Designing a minibinder against an EscE/YscE/SsaE family co-chaperone

The binder covers a largely helical surface of the target, where leucines, isoleucines and valines lie among small glycines and alanines. Charged side chains line the edges, and a loop at one side carries acidic residues, a tryptophan and a phenylalanine. This surface belongs to an EscE/YscE/SsaE family type III secretion system needle protein co-chaperone from Chromatiaceae.

Target sequence: MTEHHQDQDEPWFEIERRLRDDDEGRERDALQQRLEEAARAVKRQMDVGVSPAEFGGLQAIHQGLEAGIDVIQRVWRVHHPRA

The starting binder, with 94 residues and three helices: PEELEVVAKELAFAKALLEAIAEEPEFSPEQKKKLLKLLDQHAMAVIELFIMAMEALEEGEIDEEEILEIIREKLEKLKKRLKKAIKELKEENQ

The two are predicted to dock like this:
């Protein structure tokens, strides 16, 4: 008796669906650019000179952003193998 | 910010697990395919959470401690879903 399970209330699945439906790579490029801009901001913050503890946190964030870019590209390619 | 660090660490963990599963000799090619797809889906959900956290911080309407609480709650749900899905996949091979 849960008629709401068909309506996707969970935002977590939207990016995969967007990438699957993204024949021209527009969503892939927009997401990648968003993460790249954040990565540059983190790198700039690290270059300013921070404490060792702050550097570790920023480095973890930067590594996560790079991992995210890799995953976006791989998932897009999985759904568009001939592109 | 701590909310970005928490999500970034989960994303890096998911990628490291993808790499470890690809090299695991005990998994069949079919098991590896299912596990890698599951982890890709998890990682995509974590990426969406990362973007949401960044946008919330940029808007500044919600204070950082509240953003962190929201992010931790959503991340916990994703981890729980992943653990359940992995457990179910292992039971299918029994």
């Amino acid at each position: 008796m849960t008629e709401h399970h068909q309506d996707q209330d969970e935002p977590w699945f939207e990016i995969e669906r967007r990438l699957r439906d993204d024949d021209e790579g527009r969503e892939r490029d927009a997401l990648q650019q968003r993460l790249e801009e954040a990565a540059r901001a983190v790198k700039r913050q690290m270059d300013v000179g921070v404490s060792p503890a702050e550097f570790g946190g920023l480095q973890a964030i930067h590594q996560g952003l790079e991992a995210g870019i890799d995953v976006i590209q791989r998932v897009w390619r999985v759904h568009h193998p001939r592109a | 910010p701590e909310e970005l660090e928490v999500v970034a660490k989960e994303l890096a963990f998911a990628k490291a697990l993808l790499e470890a599963i690809a090299e695991e000799p005990e998994f069949s090619p079919e098991q590896k395919k299912k596990l890698l797809k599951l982890l890709d889906q998890h990682a995509m959900a974590v990426i969406e959470l990362f973007i949401m956290a960044m946008e919330a911080l940029e808007e500044g309407e919600i204070d950082e401690e509240e953003i962190l609480e929201i992010i931790r709650e959503k991340l916990e749900k994703l981890k729980k879903r992943l653990k359940k899905a992995i457990k179910e996949l292992k039971e299918e091979n029994q």

Every structure and outcome here comes from computation, and none has been measured in a lab. Each round makes a few swaps in the running best, initially the starting binder, and is compared with it.

1. What happens with arginine in place of Glu5, leucine in place of Met44 and serine in place of Glu55? Glu5 rests on target Gly57 and Ile61, Met44 on target Ile15, Leu19, Ile72 and Val75, and Glu55 grazes target Arg34. Predicted affinity falls. Arg5 loses Gly57, while Leu44 trades Ile72 for target Glu16 and Val71. Flexible methionine may fit this patch better than a branched side chain.

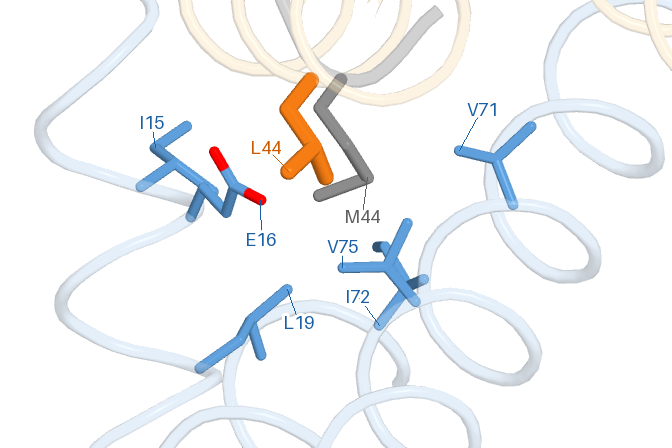
Leucine (orange) in place of Met44 (gray), with target residues including Ile15, Leu19 and Ile72 in blue. The close-ups each come from a single predicted structure, whose polar contacts are dashed; only those that persist from model to model count as bonds in the text.

2. How does the binder fare with glutamate in place of Leu4 and alanine in place of Ile51? Leu4 lies against target Ile61, and Ile51 brushes target Leu31 and Leu35. The pair is predicted to diminish binding greatly. No reliable placement of the binder emerges, perhaps because both swaps remove nonpolar surface facing hydrophobic residues.

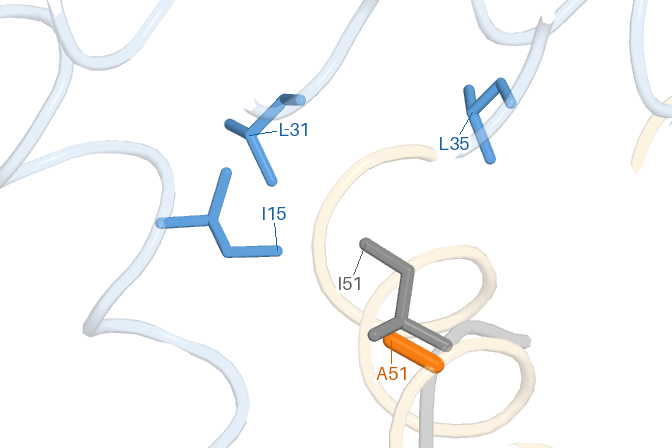
Alanine in place of Ile51, overlaid on the earlier pose, with target Ile15, Leu31 and Leu35.

3. What about alanine in place of Pro1, serine in place of Glu5 and aspartate in place of Leu49? Pro1 skims target Ile61, Glu5 meets target Gly57 and Ile61, and Leu49 grazes target Trp12. Predicted affinity falls steeply, and the binder's position becomes uncertain. Serine and aspartate both favor helices less than the residues they replace, which may contribute.

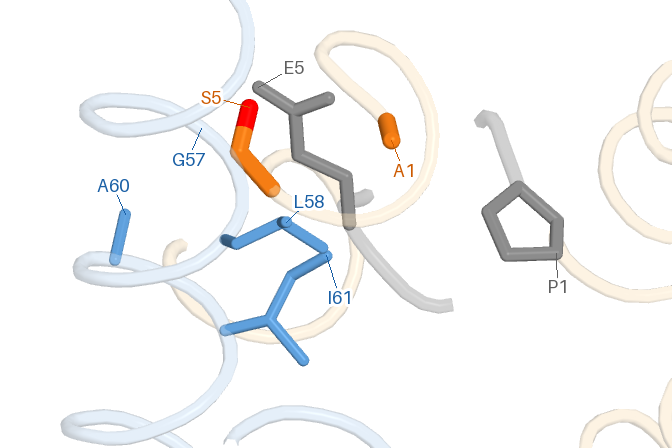
Serine in place of Glu5 and alanine in place of Pro1, with target Gly57 and Ile61.

4. What follows from asparagine in place of Glu5 and glutamine in place of Leu11? Glu5 touches target Gly57 and Ile61, while Leu11 covers target Gly68. Predicted affinity drops sharply, with no dependable bound arrangement. Glycine leaves a shallow hollow in the target helix, which probably suits a nonpolar cover better than an amide.

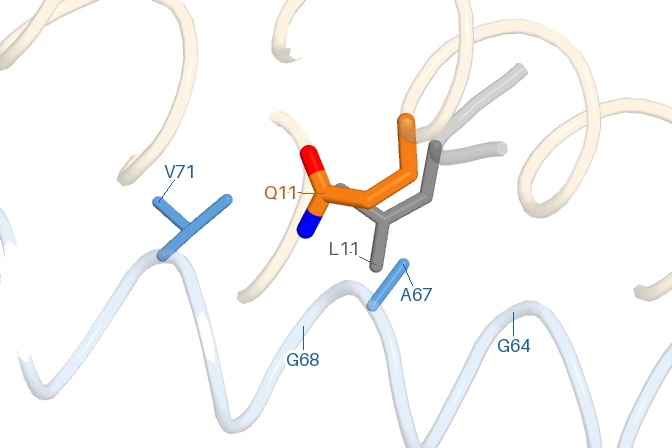
Glutamine in place of Leu11, with target Gly64, Ala67, Gly68 and Val71.

5. What comes of lysine in place of Leu11, threonine in place of Met54 and valine in place of Glu58? Leu11 sits on target Gly68, Met54 on target Ala38, and Glu58 forms a salt bridge with target Arg34. These swaps are predicted to diminish binding severely. The new contacts are too uncertain to read, but burying a charge and removing a salt bridge could each be costly.

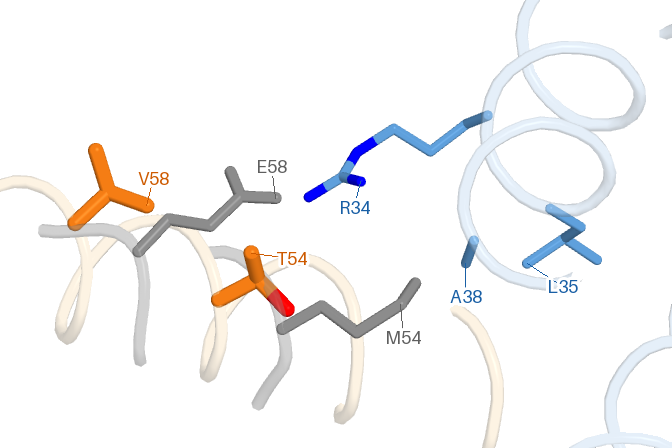
Threonine in place of Met54 and valine in place of Glu58, overlaid on the earlier pose, with target Arg34 and Ala38.

6. How do leucine in place of Ala45 and glutamine in place of Met54 play out? Ala45 touches target Trp12, and Met54 target Ala38. Predicted affinity falls. Leu45 meets target Phe13 and Gln54 hydrogen-bonds to target Arg34, but the binder's first helix loses packing at target Ile61, Gly68 and Asp70. The local gains may come with a shift of the whole binder.

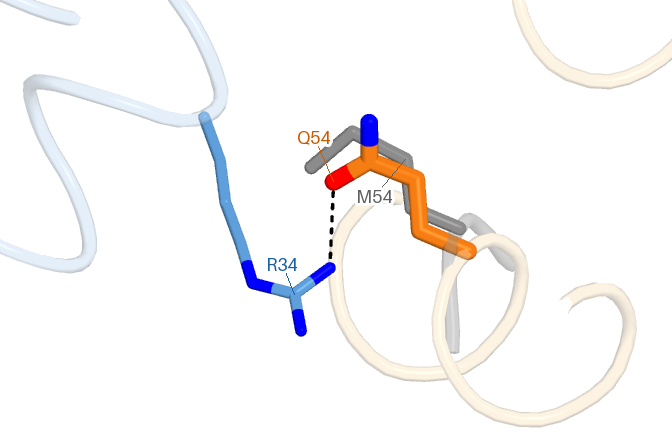
Glutamine in place of Met54 beside target Arg34, with the old binder overlaid on the new pose.

7. What is the effect of valine in place of Ala12 and phenylalanine in place of Lys74? Ala12 has no lasting target contact, and Lys74 lies against target Trp12. Predicted affinity rises sharply, making this the running best. Val12 reaches target Gln63, Phe74 keeps the Trp12 contact, and binder Leu18 meets target Arg74. Extra nonpolar surface plausibly helps, though this round cannot divide the credit.

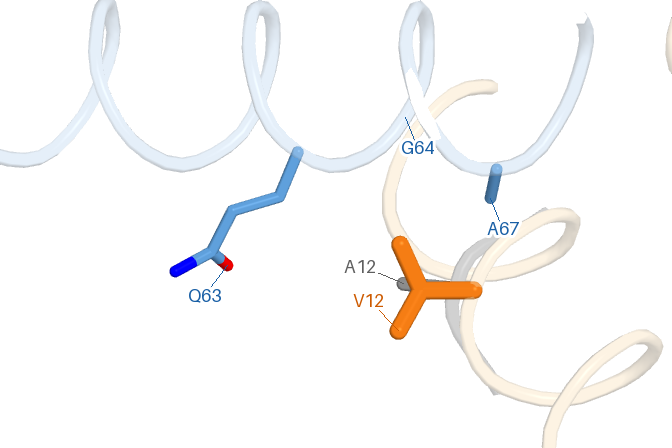
Valine in place of Ala12, with target Gln63, Gly64 and Ala67.

8. What happens with alanine in place of Leu4 and lysine in place of Arg81? Leu4 contacts target Ile61, while Arg81 now pairs with target Asp7 and leans on target Phe13. A large fall in predicted affinity follows, and the binder cannot be placed reliably. Alanine may be too short to cover Ile61, and lysine lacks arginine's flat end for lying against a ring.

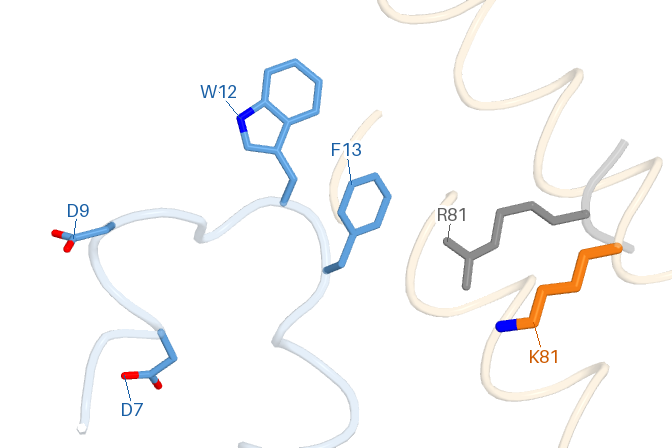
Lysine in place of Arg81, with target Asp7, Asp9, Trp12 and Phe13.

9. What about leucine in place of Ala8, isoleucine in place of Met44 and proline in place of Glu55? Ala8 meets target Ile61, Met44 touches target Ile15, Glu16, Leu19 and Val75, and Glu55 now pairs with target Arg34. The set is predicted to diminish binding greatly and yields no trustworthy complex. Proline probably disrupts the second helix, and leucine may crowd Ile61.

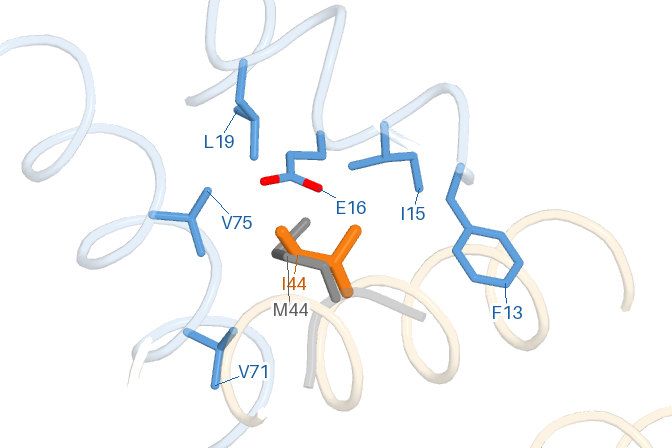
Isoleucine in place of Met44, with target Ile15, Glu16, Leu19 and Val75.

10. Where do asparagine in place of Glu5 and tryptophan in place of Lys15 lead? Glu5 rests on target Gly57 and Ile61, while Lys15 crosses target Ala67 to form a salt bridge with target Asp70. Predicted affinity falls steeply, leaving the binding geometry unresolved. Tryptophan cannot replace that charge pair and may be too bulky here.

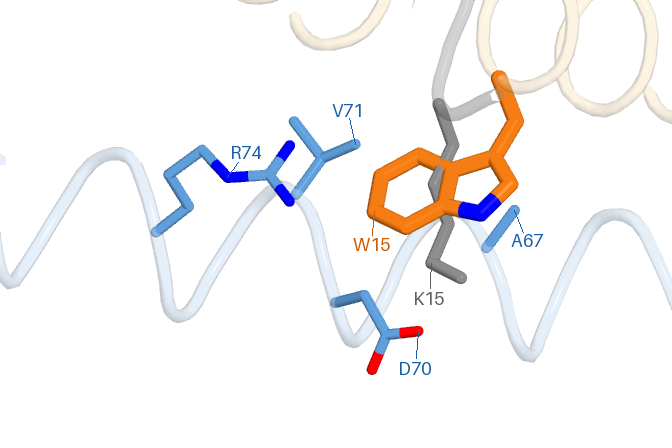
Tryptophan in place of Lys15, with target Ala67, Asp70, Val71 and Arg74.

11. What results from arginine in place of Leu36, leucine in place of Ile51 and aspartate in place of Glu55? Leu36 touches target Arg74, Ile51 skims target Ile15, Leu31, Arg34 and Leu35, and Glu55 pairs with Arg34. Predicted affinity falls. Leu51 and Asp55 preserve the old contacts, but Arg36 sits close to Arg74, which loses its contact with binder Leu18. Repulsion between the arginines is a likely cause.

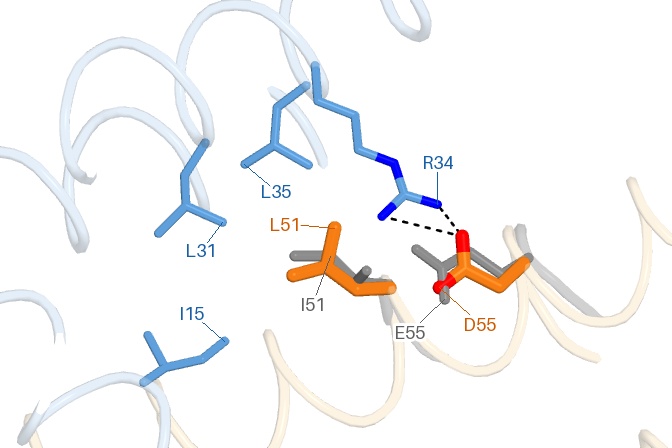
Leucine in place of Ile51 and aspartate in place of Glu55, with target Leu31, Arg34 and Leu35.

12. How does the binder respond to isoleucine in place of Leu11 and methionine in place of Phe50? Leu11 covers target Ala67 and Gly68, and Phe50 spans target Ile61, Gly64 and Leu65. Predicted affinity holds about steady, so the running best stays. Ile11 keeps Ala67 and Met50 keeps Leu65. New packing of binder Met44 against target Ile72, and of binder Ile51 against target Leu35, may offset the losses.

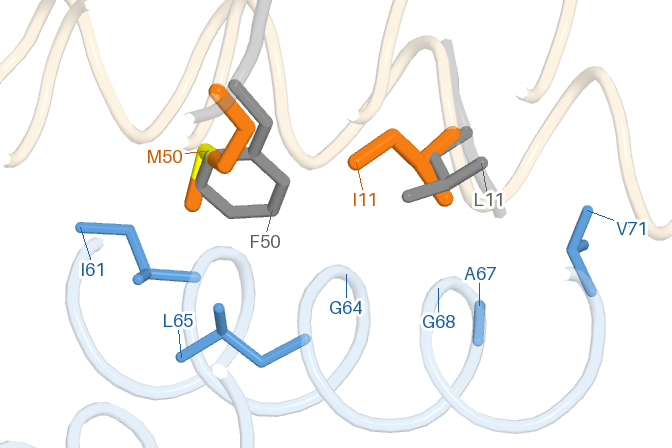
Isoleucine in place of Leu11 and methionine in place of Phe50, with target Ile61, Leu65 and Ala67.

13. What comes of lysine in place of Gln41, glycine in place of Ala45 and leucine in place of Ile51? The old contacts are all light: Gln41 with target Phe13 and Glu16, Ala45 with target Trp12 and Phe13, and Ile51 with the patch around target Leu35. The swaps are predicted to boost binding and are carried forward. Lys41 forms a salt bridge with Glu16, lies against Trp12 and hydrogen-bonds to the backbone of target Asp9 and Glu10. Binder Lys37 also pairs with Asp9, while Gly45 and Leu51 touch only lightly. Positive charge likely suits this acidic stretch, though the lysine is not tested alone.

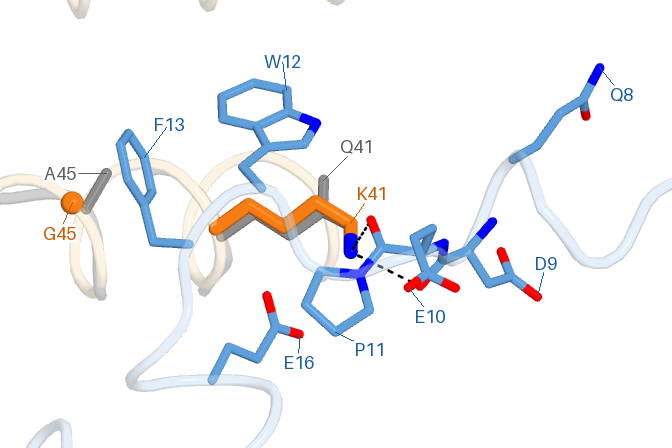
Lysine in place of Gln41 and glycine in place of Ala45, with target Asp9, Glu10, Trp12 and Glu16.

14. What happens with glycine in place of Ala8 and valine in place of Phe50? Both old residues contact target Ile61, and Phe50 also covers target Gly64 and Leu65. Predicted affinity falls sharply. Gly8 merely brushes target Ala60 and Gly64, and Val50 target Leu35 and Leu65. The smaller residues probably leave a gap around Ile61.

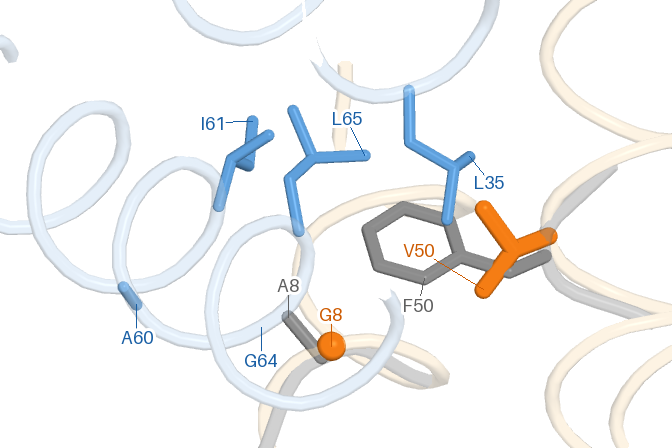
Valine in place of Phe50 and glycine in place of Ala8, with target Ile61, Gly64 and Leu65.

15. What about methionine in place of Leu4, phenylalanine in place of Leu38 and methionine in place of Phe50? Leu4 meets target Ile61, Leu38 grazes target Trp12, and Phe50 spans target Ile61, Gly64 and Leu65. The combination is predicted to diminish binding. Met4 keeps Ile61 while Met50 loses it, and Phe38 settles against target Gln8 and Trp12 as binder Ala85 leaves that tryptophan. These mixed changes offer no clear explanation.

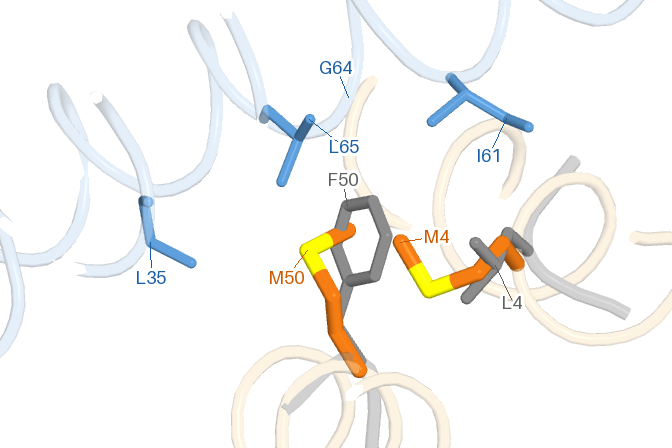
Methionine in place of both Phe50 and Leu4, with target Ile61, Gly64 and Leu65.

16. How do phenylalanine in place of Glu5, leucine in place of Phe50 and lysine in place of Glu55 fare? Glu5 touches target Gly57, Phe50 covers target Ile61, Gly64 and Leu65, and Glu55 skims target Arg34. Predicted affinity falls a long way. Phe5 adds target Ala60 and Ile61, but Leu50 keeps only Leu65, and binder Met44 loses target Ile72. Thinner central packing and the positive Lys55 near Arg34 may outweigh the gains.

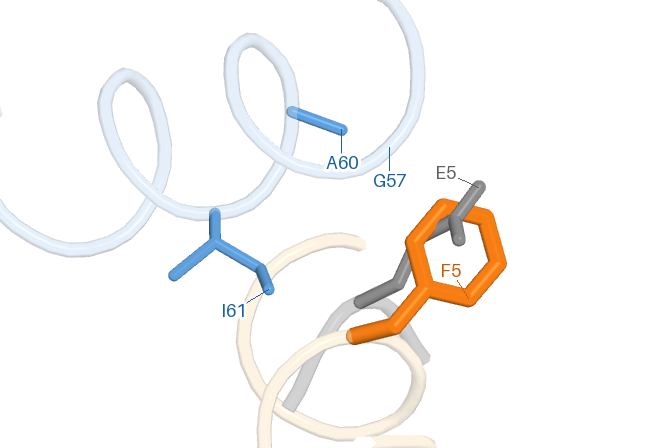
Phenylalanine in place of Glu5, with target Gly57, Ala60 and Ile61.

17. What follows from alanine in place of both Val12 and Leu18? Val12 rests on target Gln63, and Leu18 brushes target Val71 and Arg74. Predicted affinity falls. Neither alanine holds a target contact, and the first helix loses some packing at target Ala67, Gly68 and Asp70. The larger side chains probably help seat that helix.

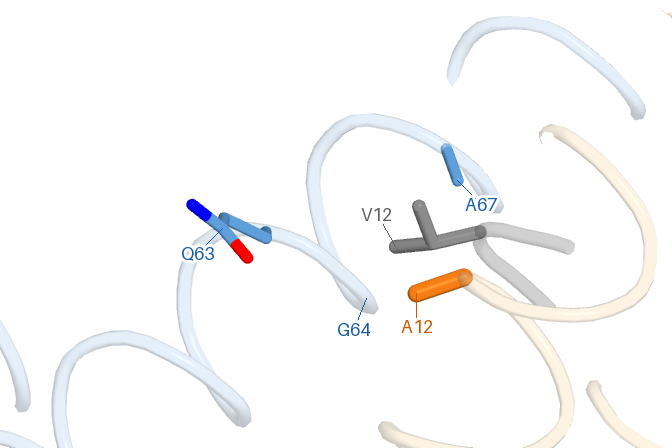
Alanine in place of Val12, with target Gln63, Gly64 and Ala67.

18. What is the effect of isoleucine in place of Leu11 and arginine in place of Lys37? Leu11 covers target Ala67 and Gly68, and Lys37 pairs with target Asp9. Predicted affinity rises, and this becomes the running best. Ile11 lies on target Gly64 and Ala67. Arg37 forms salt bridges with target Asp9 and Glu16, touches target Val78 and hydrogen-bonds to target His79. Its broad charged tip seems the likelier contributor, since the isoleucine also appears in round 12 without a net gain.

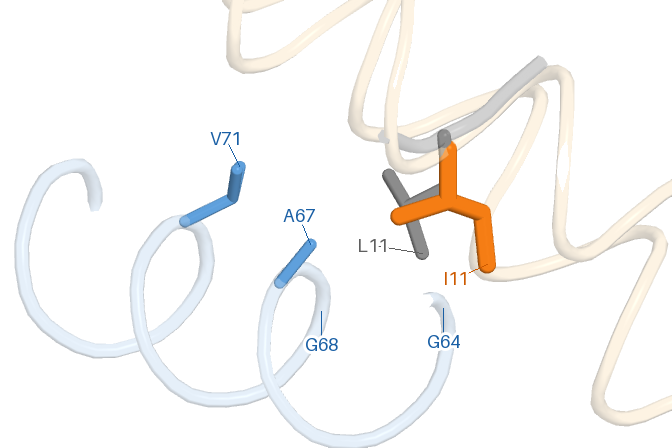
Isoleucine in place of Leu11, with target Gly64, Ala67, Gly68 and Val71.

19. What results from phenylalanine in place of Leu4, tryptophan in place of Leu36 and leucine in place of Ile47? Leu4 meets target Ile61, Leu36 grazes target Arg74, and Ile47 nestles among target Ile15, Gly68, Val71 and Ile72. The swaps are predicted to diminish binding greatly. Phe4 keeps Ile61, Trp36 finds no lasting partner, and Leu47 trades Gly68 and Val71 for target Leu35. Isoleucine's shape may fit this central site better.

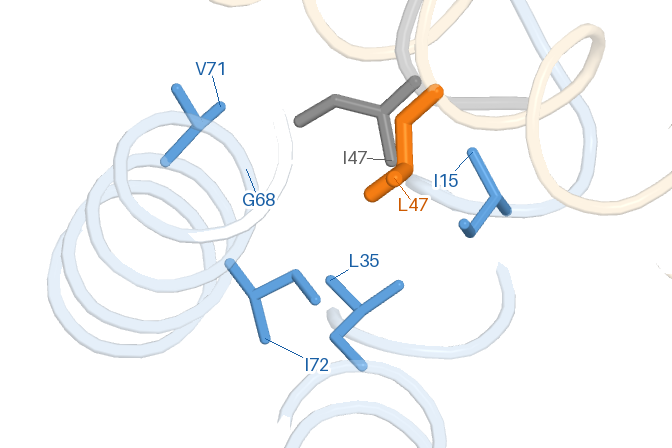
Leucine in place of Ile47, with target Ile15, Leu35, Gly68, Val71 and Ile72.

The best design overall comes from round 18, carrying Ile11, Val12, Arg37, Lys41, Gly45, Leu51 and Phe74. Its interface is modelled with confidence, and its predicted affinity is far above that of the starting binder.

Final sequence: PEELEVVAKEIVFAKALLEAIAEEPEFSPEQKKKLLRLLDKHAMGVIELFLMAMEALEEGEIDEEEILEIIREFLEKLKKRLKKAIKELKEENQ

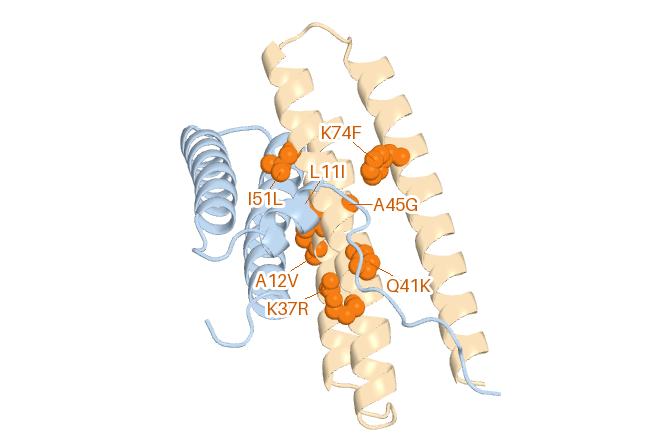
The final complex, with the target pale blue, the binder pale orange and side chains that differ from the start as orange spheres.

What does this target want from a binder? The predictions favor a hydrophobic center, with binder Met44 and Ile47 against target Ile15, Val71 and Ile72, and a large side chain such as Phe50 over target Leu65. Along the first helix, they favor Leu4, Glu5 and a small Ala8 around target Ile61, leucine or isoleucine at position 11, and Val12 against target Gln63. On the third helix, Phe74, Leu78, Arg81 and Ala85 cover target Trp12 and Phe13.

At the edges, the predictions favor complementary charges: binder Arg37 and Lys41 for target Asp9 and Glu16, binder Lys15 for target Asp70, and binder Asp40 for target Arg74. They disfavor polar residues at binder positions 11 and 54, shrinking the side chains around target Ile61, reshaping Met44 or Ile47, proline within a helix, and positive charge beside target Arg34 or Arg74. Because the swaps come in groups, each of these preferences remains an inference.